The target was the PadR family transcriptional regulator (regulatory protein PadR).

Target sequence: MNTISSDVIRGYIDTIILFLLLNGPSYGYAISKEIREKSDDKYVIKETTLYSAFSRMQKNGYIQSYAGQAENGKKRTYYTITDEGRRHYRDKCEEWVLTKDVIERFITEE

Starting nanobody, numbered sequentially along the chain: QVQLQESGGGLVQAGGSLRLSCAASGYAVSELNTGWYRQAPGKEREFVAAILEDGVIIYADSVKGRFTISRDNAKNTVYLQMNSLKPEDTAVYYCAATLFRGGRPTIYWGQGTQVTVSS

Predicted structure:
């Protein structure tokens, strides 16, 4: 299996994006690129999925958006993580540790 | 470990200017994503401005055109020039820097410096 299924990753898309925003403000293309690279090409997020996640996380107060300007003068929408977003990220990390522990008790490799 | 020391806060009349400094130690500021945040009484801490390691600069909409962030690598310091100050800019201003190495980003906060803008 070359890539992770969307059903499996769906519950953690927001957490993955929040992780990348812990390093400071970023924008859609950079986030998409980093997701692909850090997952070793196992997860390539679709643009529609990414911007849906941005919208959801803005509504929930986990991120905010601002106009930013790159060195070449291009303007982009940048996203910053909020204190609520940092708390949510931490909670999801704890949830993942529990989820992994539970699931591994029922999965056997040959 | 990164340590951050803010300075330059104070009391100023509306329309005035202040320049905040964030002196970093422990790492070169050119390797960090560094930013300014502020917290007014009773409010959540909010983003003000950032300068990323690659030189990208980002401002919150409320300060764009009035504040200028800059970096001096020789002094290992990030500055926030605040012009045309308004009473709503009153807050404790925090410098924050992120070091991202290997698997986990680490964020470092300064102690904060008070900016008070009187009408």
């Amino acid at each position: 299996m070359n890539t992770i299924s969307s059903d499996v990753i769906r519950g953690y898309i927001d957490t993955i994006i929040l992780f990348l925003l812990l390093n400071g403000p970023s924008y859609g293309y950079a986030i998409s690129k980093e997701i692909r690279e850090k997952s070793d090409d196992k997860y390539v997020i679709k643009e529609t999925t990414l911007y849906s996640a941005f919208s959801r996380m803005q509504k929930n107060g986990y991120i905010q958006s601002y106009a930013g300007q790159a060195e070449n003068g291009k303007k982009r929408t940048y996203y910053t993580i909020t204190d609520e977003g940092r708390r949510h990220y931490r909670d999801k990390c704890e949830e993942w540790v529990l989820t992994k522990d539970v699931i591994e008790r029922f999965i056997t490799e040959e | 470990q990164v340590q951050l020391q803010e300075s330059g806060g104070g009391l100023v009349q509306a329309g005035g200017s202040l320049r905040l400094s964030c002196a970093a130690s422990g790492y070169a500021v050119s390797e960090l994503n560094t930013g300014w945040y502020r917290q007014a009484p009773g409010k959540e801490r909010e983003f003000v401005a950032a300068i990323l390691e690659d030189g990208v600069i980002i401002y919150a909409d409320s300060v764009k055109g009035r504040f200028t962030i800059s970096r001096d690598n020789a002094k290992n310091t990030v500055y926030l020039q605040m012009n045309s100050l308004k009473p709503e800019d009153t807050a404790v201003y925090y410098c924050a820097a992120t070091l991202f190495r290997g698997g986990r980003p680490t964020i470092y906060w300064g102690q904060g410096t008070q900016v008070t803008v009187s009408s």

All structures and binding outcomes here were predictions drawn from a modelled interface, not measurements.

Trial 1 made the change I58L in the binder's CDR2, and the variant was predicted to be a worse binder than the starting design. I58 had rested against the target's P25, G68 and Y78, whereas the leucine variant could not be placed reliably. The two side chains have the same size and similar hydrophobicity, so the position of the branch probably mattered.

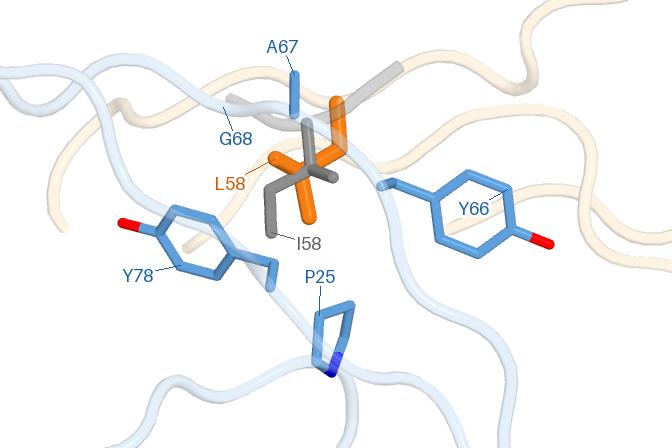
I58L is shown with the old side chain in gray, the new one in orange, and target residues P25, Y66, A67, G68 and Y78 in blue. In every panel, a dashed line is a polar contact in that particular model; the text follows the consensus of the predictions, so the two can differ.

Trial 2 tested L52Y, also in CDR2, which appeared to compromise predicted binding severely. L52 had made a nonpolar contact with P25 in a target loop, and with tyrosine no dependable complex emerged. A large aromatic ring may have been too bulky for that space.

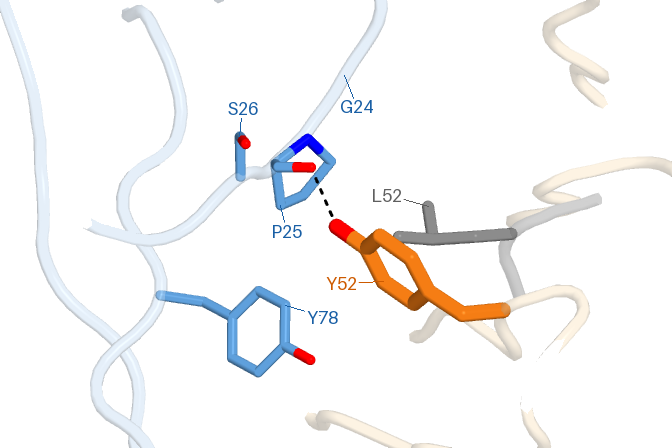
L52Y is shown with target residues G24, P25, S26 and Y78.

In trial 3, introducing L52A into the binder greatly decreased its predicted affinity. The binding geometry again became uncertain, and alanine was probably too short to reach the target's P25 as leucine had. Together with the tyrosine result, this suggested a need for a nonpolar side chain of intermediate size.

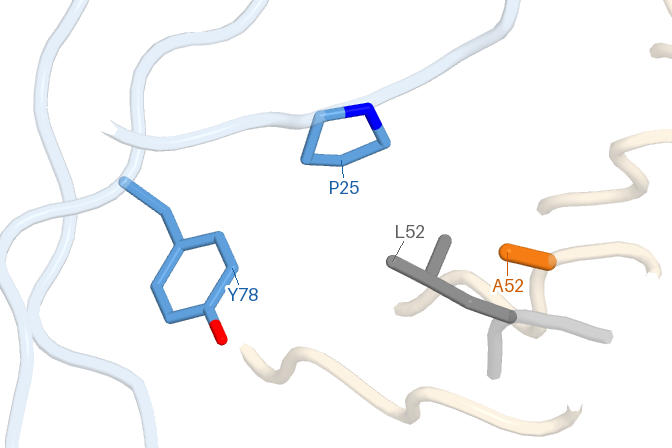
L52A is shown with target residues P25 and Y78.

Trial 4 placed F100M in CDR3, and in the modelled complex this variant bound more favorably than the starting design. F100 had touched the target's F19, N23 and K38. Methionine kept only the contact with N23, and the binder's A50 also lost its contact with the target's P25. The contacts therefore did not explain the gain. F100M was carried forward.

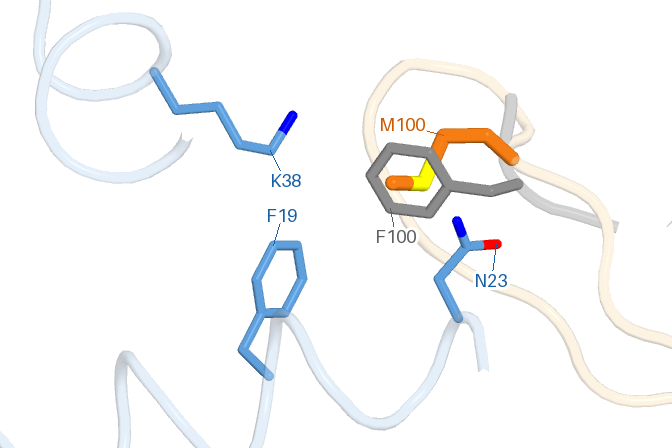
F100M is shown with target residues F19, N23 and K38.

In trial 5, I57W and I58T together sharply lowered predicted binding. In CDR2, I57 had formed a backbone-to-backbone hydrogen bond with Q69 on a target strand, while I58 lay against the target's P25, Y66 and Y78. The variant had no trustworthy placement. Threonine offered less nonpolar surface and tryptophan added bulk, but their effects could not be separated.

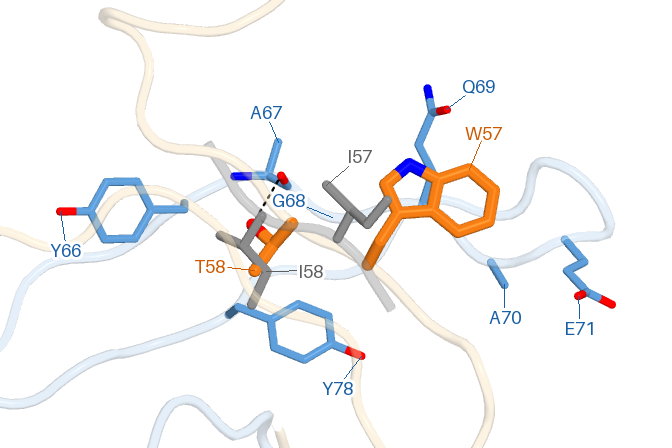
I57W and I58T are shown with target residues Y66 through E71 and Y78.

Trial 6 combined Y59L in CDR2 with G103A in CDR3, giving a variant predicted to be a worse binder than the best design so far. Binder position 59 only grazed the target's Y66 and A67, before and after. G103 had brushed the target's F19 and K38, and alanine brushed only F19. Such faint contacts offered no clear reason for the loss.

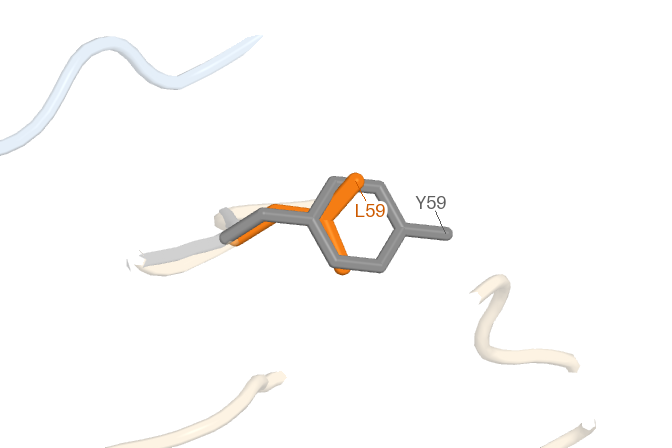
Y59L is shown, with no target residue near enough to be drawn.

Trial 7 tested L99D in CDR3, which appeared to weaken computed binding greatly. L99 had made only marginal contact with the target's N23, yet the aspartate variant could not be positioned with confidence. That contact hardly accounted for so large an effect. Possibly the charge was costly to shield from water, or it disturbed the loop.

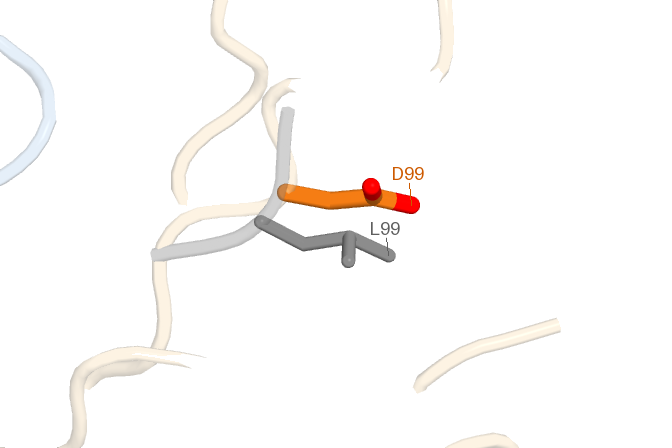
L99D is shown, with no target residue close enough to appear.

In trial 8, introducing G55V into CDR2 decreased the expected affinity. Glycine had scarcely reached the target's E71, whereas valine pressed against it. The added contact set a nonpolar group beside an acidic residue, probably a poor match. The loop may also have relied on backbone angles that glycine adopts easily.

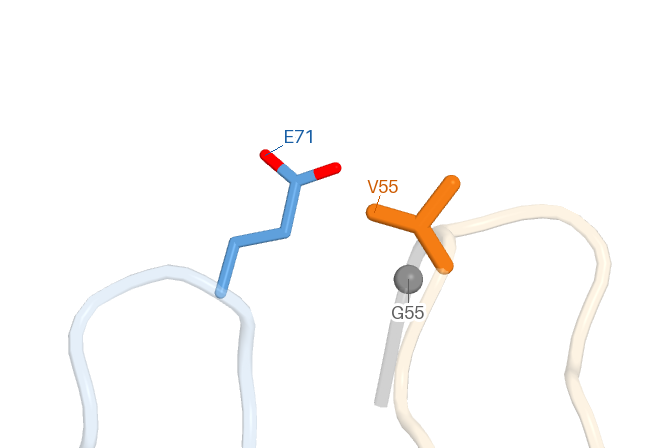
G55V is shown with target residue E71.

Trial 9 made the change I107E in CDR3, and the modelled variant bound more favorably than the best design so far. Isoleucine had only skimmed R86, on a target helix. Glutamate lay against that arginine and formed a salt bridge with it. The binder's framework R45 also came near the target's R86, but the new pairing of opposite charges apparently outweighed any repulsion. I107E was kept alongside F100M.

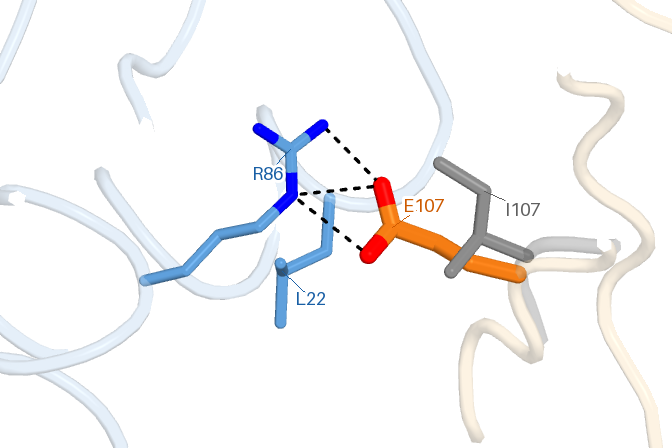
I107E is shown with target residues L22 and R86.

In trial 10, I57G with I58L lowered predicted binding by a wide margin. Glycine lost the backbone hydrogen bond to the target's Q69, and leucine retained the target's P25 and Y78 but lost Y66 and G68. The binder's V56 also came away from the target's G68, A70 and Y78. Elsewhere, the binder's A50 regained the target's P25, and its K64 and T98 bonded to the target backbone at A67 and L22, respectively. These gains evidently did not compensate for a looser CDR2.

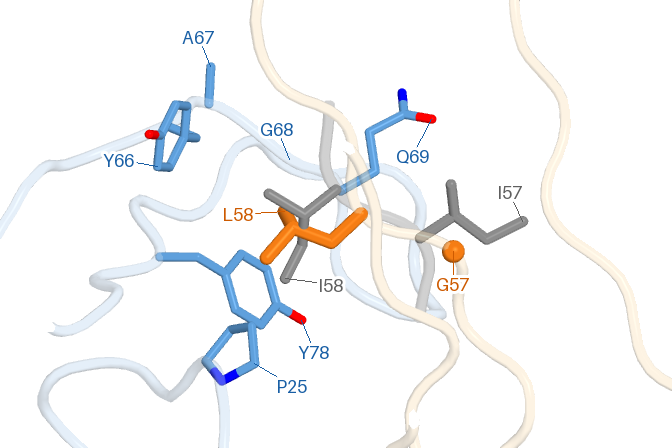
I57G and I58L are shown with target residues P25, Y66 through Q69, and Y78.

Trial 11 paired V56L with I58L, and the variant was predicted to be a far worse binder than the best design so far. V56 had covered the target's G68, A70 and Y78, and I58 its P25, Y66, G68 and Y78. With leucines there, no reliable arrangement was found. Both changes removed a branch at the beta carbon, a feature that favors extended backbones and may have suited this stretch.

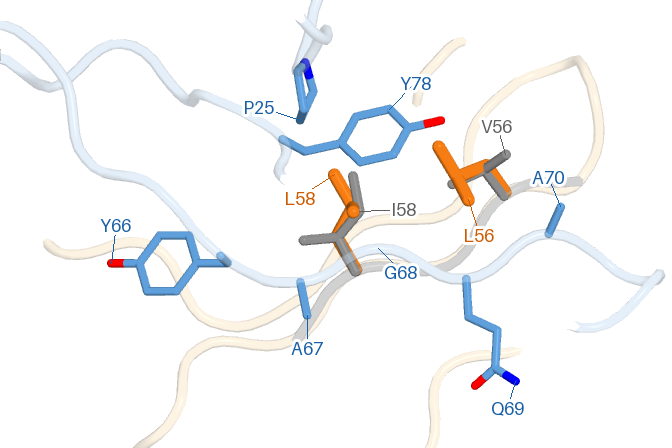
V56L and I58L, laid onto the earlier design's pose, are shown with target residues P25, Y66 through A70, and Y78.

Trial 12 tested N33H in CDR1, which appeared to compromise binding in the model. N33 had formed a hydrogen bond to the backbone of the target's N23, while histidine made only a glancing contact there. Histidine can donate hydrogen bonds too, but its ring probably could not reproduce the amide's geometry.

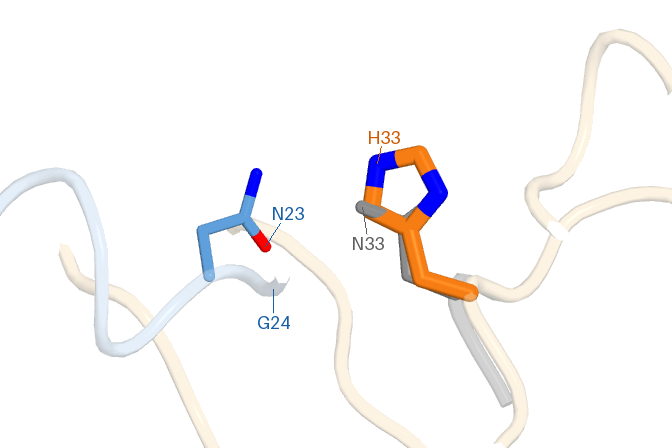
N33H is shown with target residues N23 and G24.

In trial 13, introducing I57L in CDR2 and T98S in CDR3 increased the predicted affinity. L57 preserved the backbone bond to the target's Q69. Like threonine, S98 touched the target's N23 and bonded to its backbone, but it also bonded to the backbone of neighboring G24. In addition, the binder's L99 gained a backbone hydrogen bond to the target's N23, and E107 settled against the target's L22. The smaller serine may have let CDR3 sit closer, although neither change was tested alone. Both were carried forward.

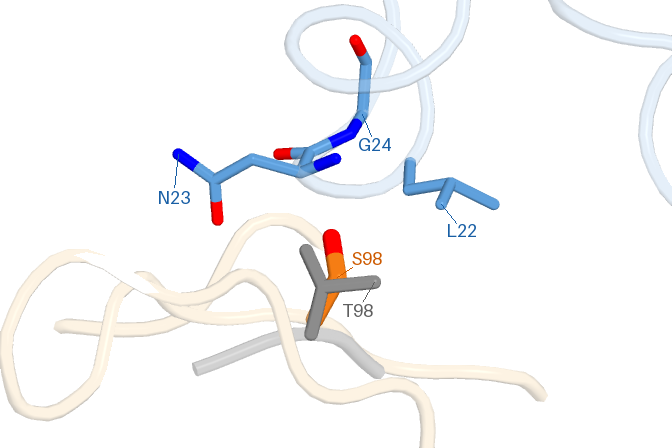
T98S is shown with target residues L22, N23 and G24.

Trial 14 combined N33S and V56N, and in the modelled complex the variant bound far less favorably than the best design so far. S33 lacked asparagine's bond to the target's N23 backbone. N56 exchanged valine's nonpolar contacts for a hydrogen bond to the target's Y78. The binder's L57 lost its bond to the target's Q69, and S98 switched from the target backbone at N23 and G24 to L22. The disruption seemed to spread across the loops, with neither change separately accountable.

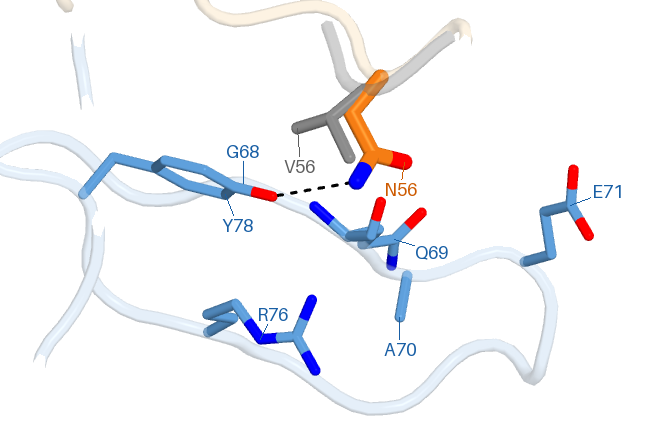
V56N is shown with target residues G68 through E71, R76 and Y78.

In trial 15, V56T with L99V kept predicted binding about steady. Threonine, shaped much like valine, stayed against the target's A70 and Y78 and touched Q69 in place of G68. V99 retained the backbone bond to the target's N23. Preserving shape and backbone bonding was apparently sufficient, but the changes were not adopted.

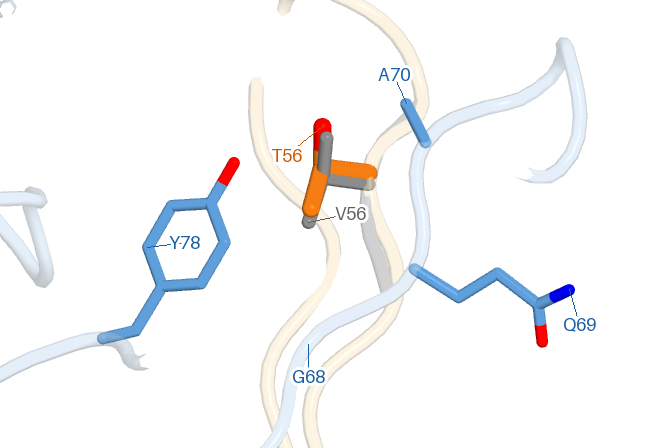
V56T is shown with target residues G68, Q69, A70 and Y78.

Trial 16 tested V56L alone, and the variant was predicted to be a much worse binder than the best design so far. Leucine still met the target's A70 and Y78 but lost G68. The binder's L52 lost the target's Y78, while A50 gained contact with the target's P25. The longer side chain probably shifted its neighbors, suggesting that compact shape mattered more at position 56 than hydrophobicity alone.

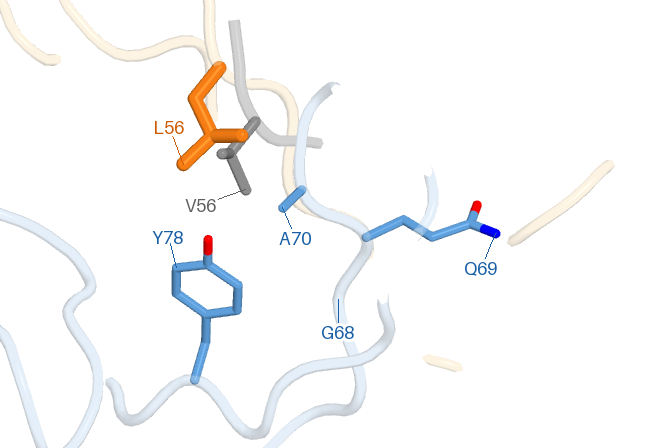
V56L is shown with target residues G68, Q69, A70 and Y78.

Trial 17 made the change L99Y, which appeared roughly neutral for predicted binding. Y99 kept the backbone bond to the target's N23, and the binder's E107 lost its close packing with the target's R86 but not the salt bridge. Bonding through the backbone could explain why position 99 accepted quite different uncharged side chains, although it had not accepted aspartate. L99 was retained.

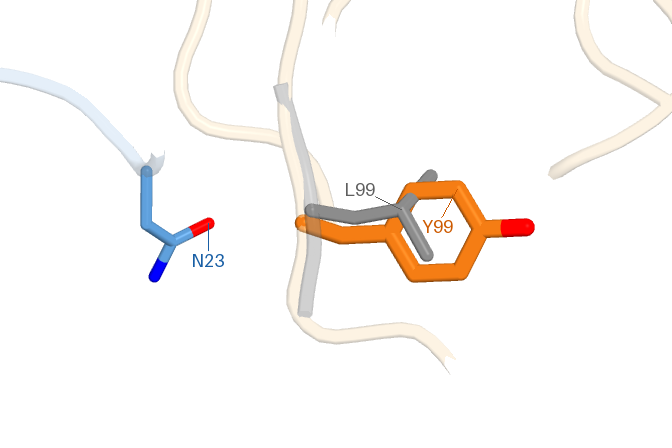
L99Y is shown with target residue N23.

In trial 18, introducing N33L greatly decreased the computed affinity. Leucine's side chain could not form asparagine's hydrogen bond and only brushed the target's N23 and G24. The backbone bonds from the binder's L99 and G103 to the target's N23 and K38 also disappeared, as did V56's contact with the target's G68. With the histidine result, this suggested that N33 supplied a precisely placed polar anchor.

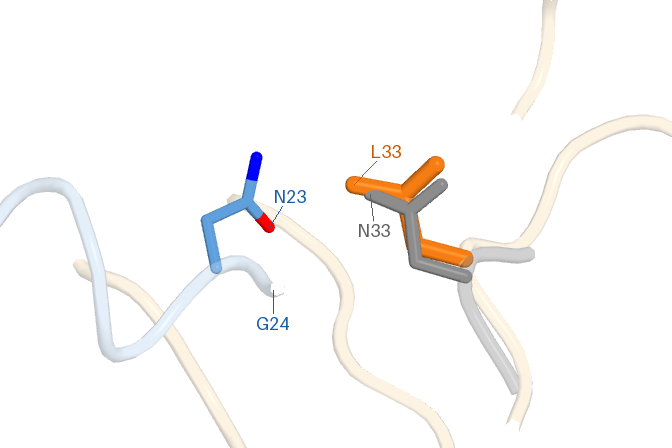
N33L is shown with target residues N23 and G24.

The best design overall came from trial 13 and carried I57L, T98S, F100M and I107E. It was predicted to bind far better than the starting nanobody, and its interface was modelled with confidence.

Final sequence: QVQLQESGGGLVQAGGSLRLSCAASGYAVSELNTGWYRQAPGKEREFVAAILEDGVLIYADSVKGRFTISRDNAKNTVYLQMNSLKPEDTAVYYCAASLMRGGRPTEYWGQGTQVTVSS

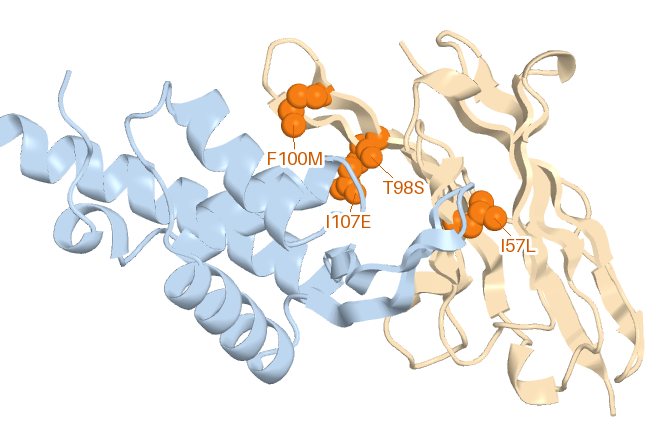
The whole final complex is shown with the target in pale blue, the binder in pale orange, and the side chains that differ from the start as orange spheres.

The predictions favored a binder that fitted closely over the target's P25, Y66, G68, A70 and Y78. In CDR2, this meant a medium-sized leucine at 52, a compact beta-branched residue at 56 and isoleucine at 58, with glycine retained at 55. Either isoleucine or leucine at 57 maintained the backbone bond to the target's Q69. The untested framework residues F47 and A60 extended the contact over the target's Y66, while the binder's E44 and R45 formed salt bridges with the target's R87 and D83, respectively.

Around the target's N23 and G24, the predictions favored hydrogen bonds from the binder's N33, a small hydroxyl side chain at 98 (serine, introduced together with L57) and the CDR3 backbone. They also preferred methionine to phenylalanine at binder position 100, and glutamate at 107 opposite the target's R86. The changes they disfavored in the binder were a much larger or smaller residue at 52, valine at 55, leucine at 56 or 58, aspartate at 99 and replacement of N33.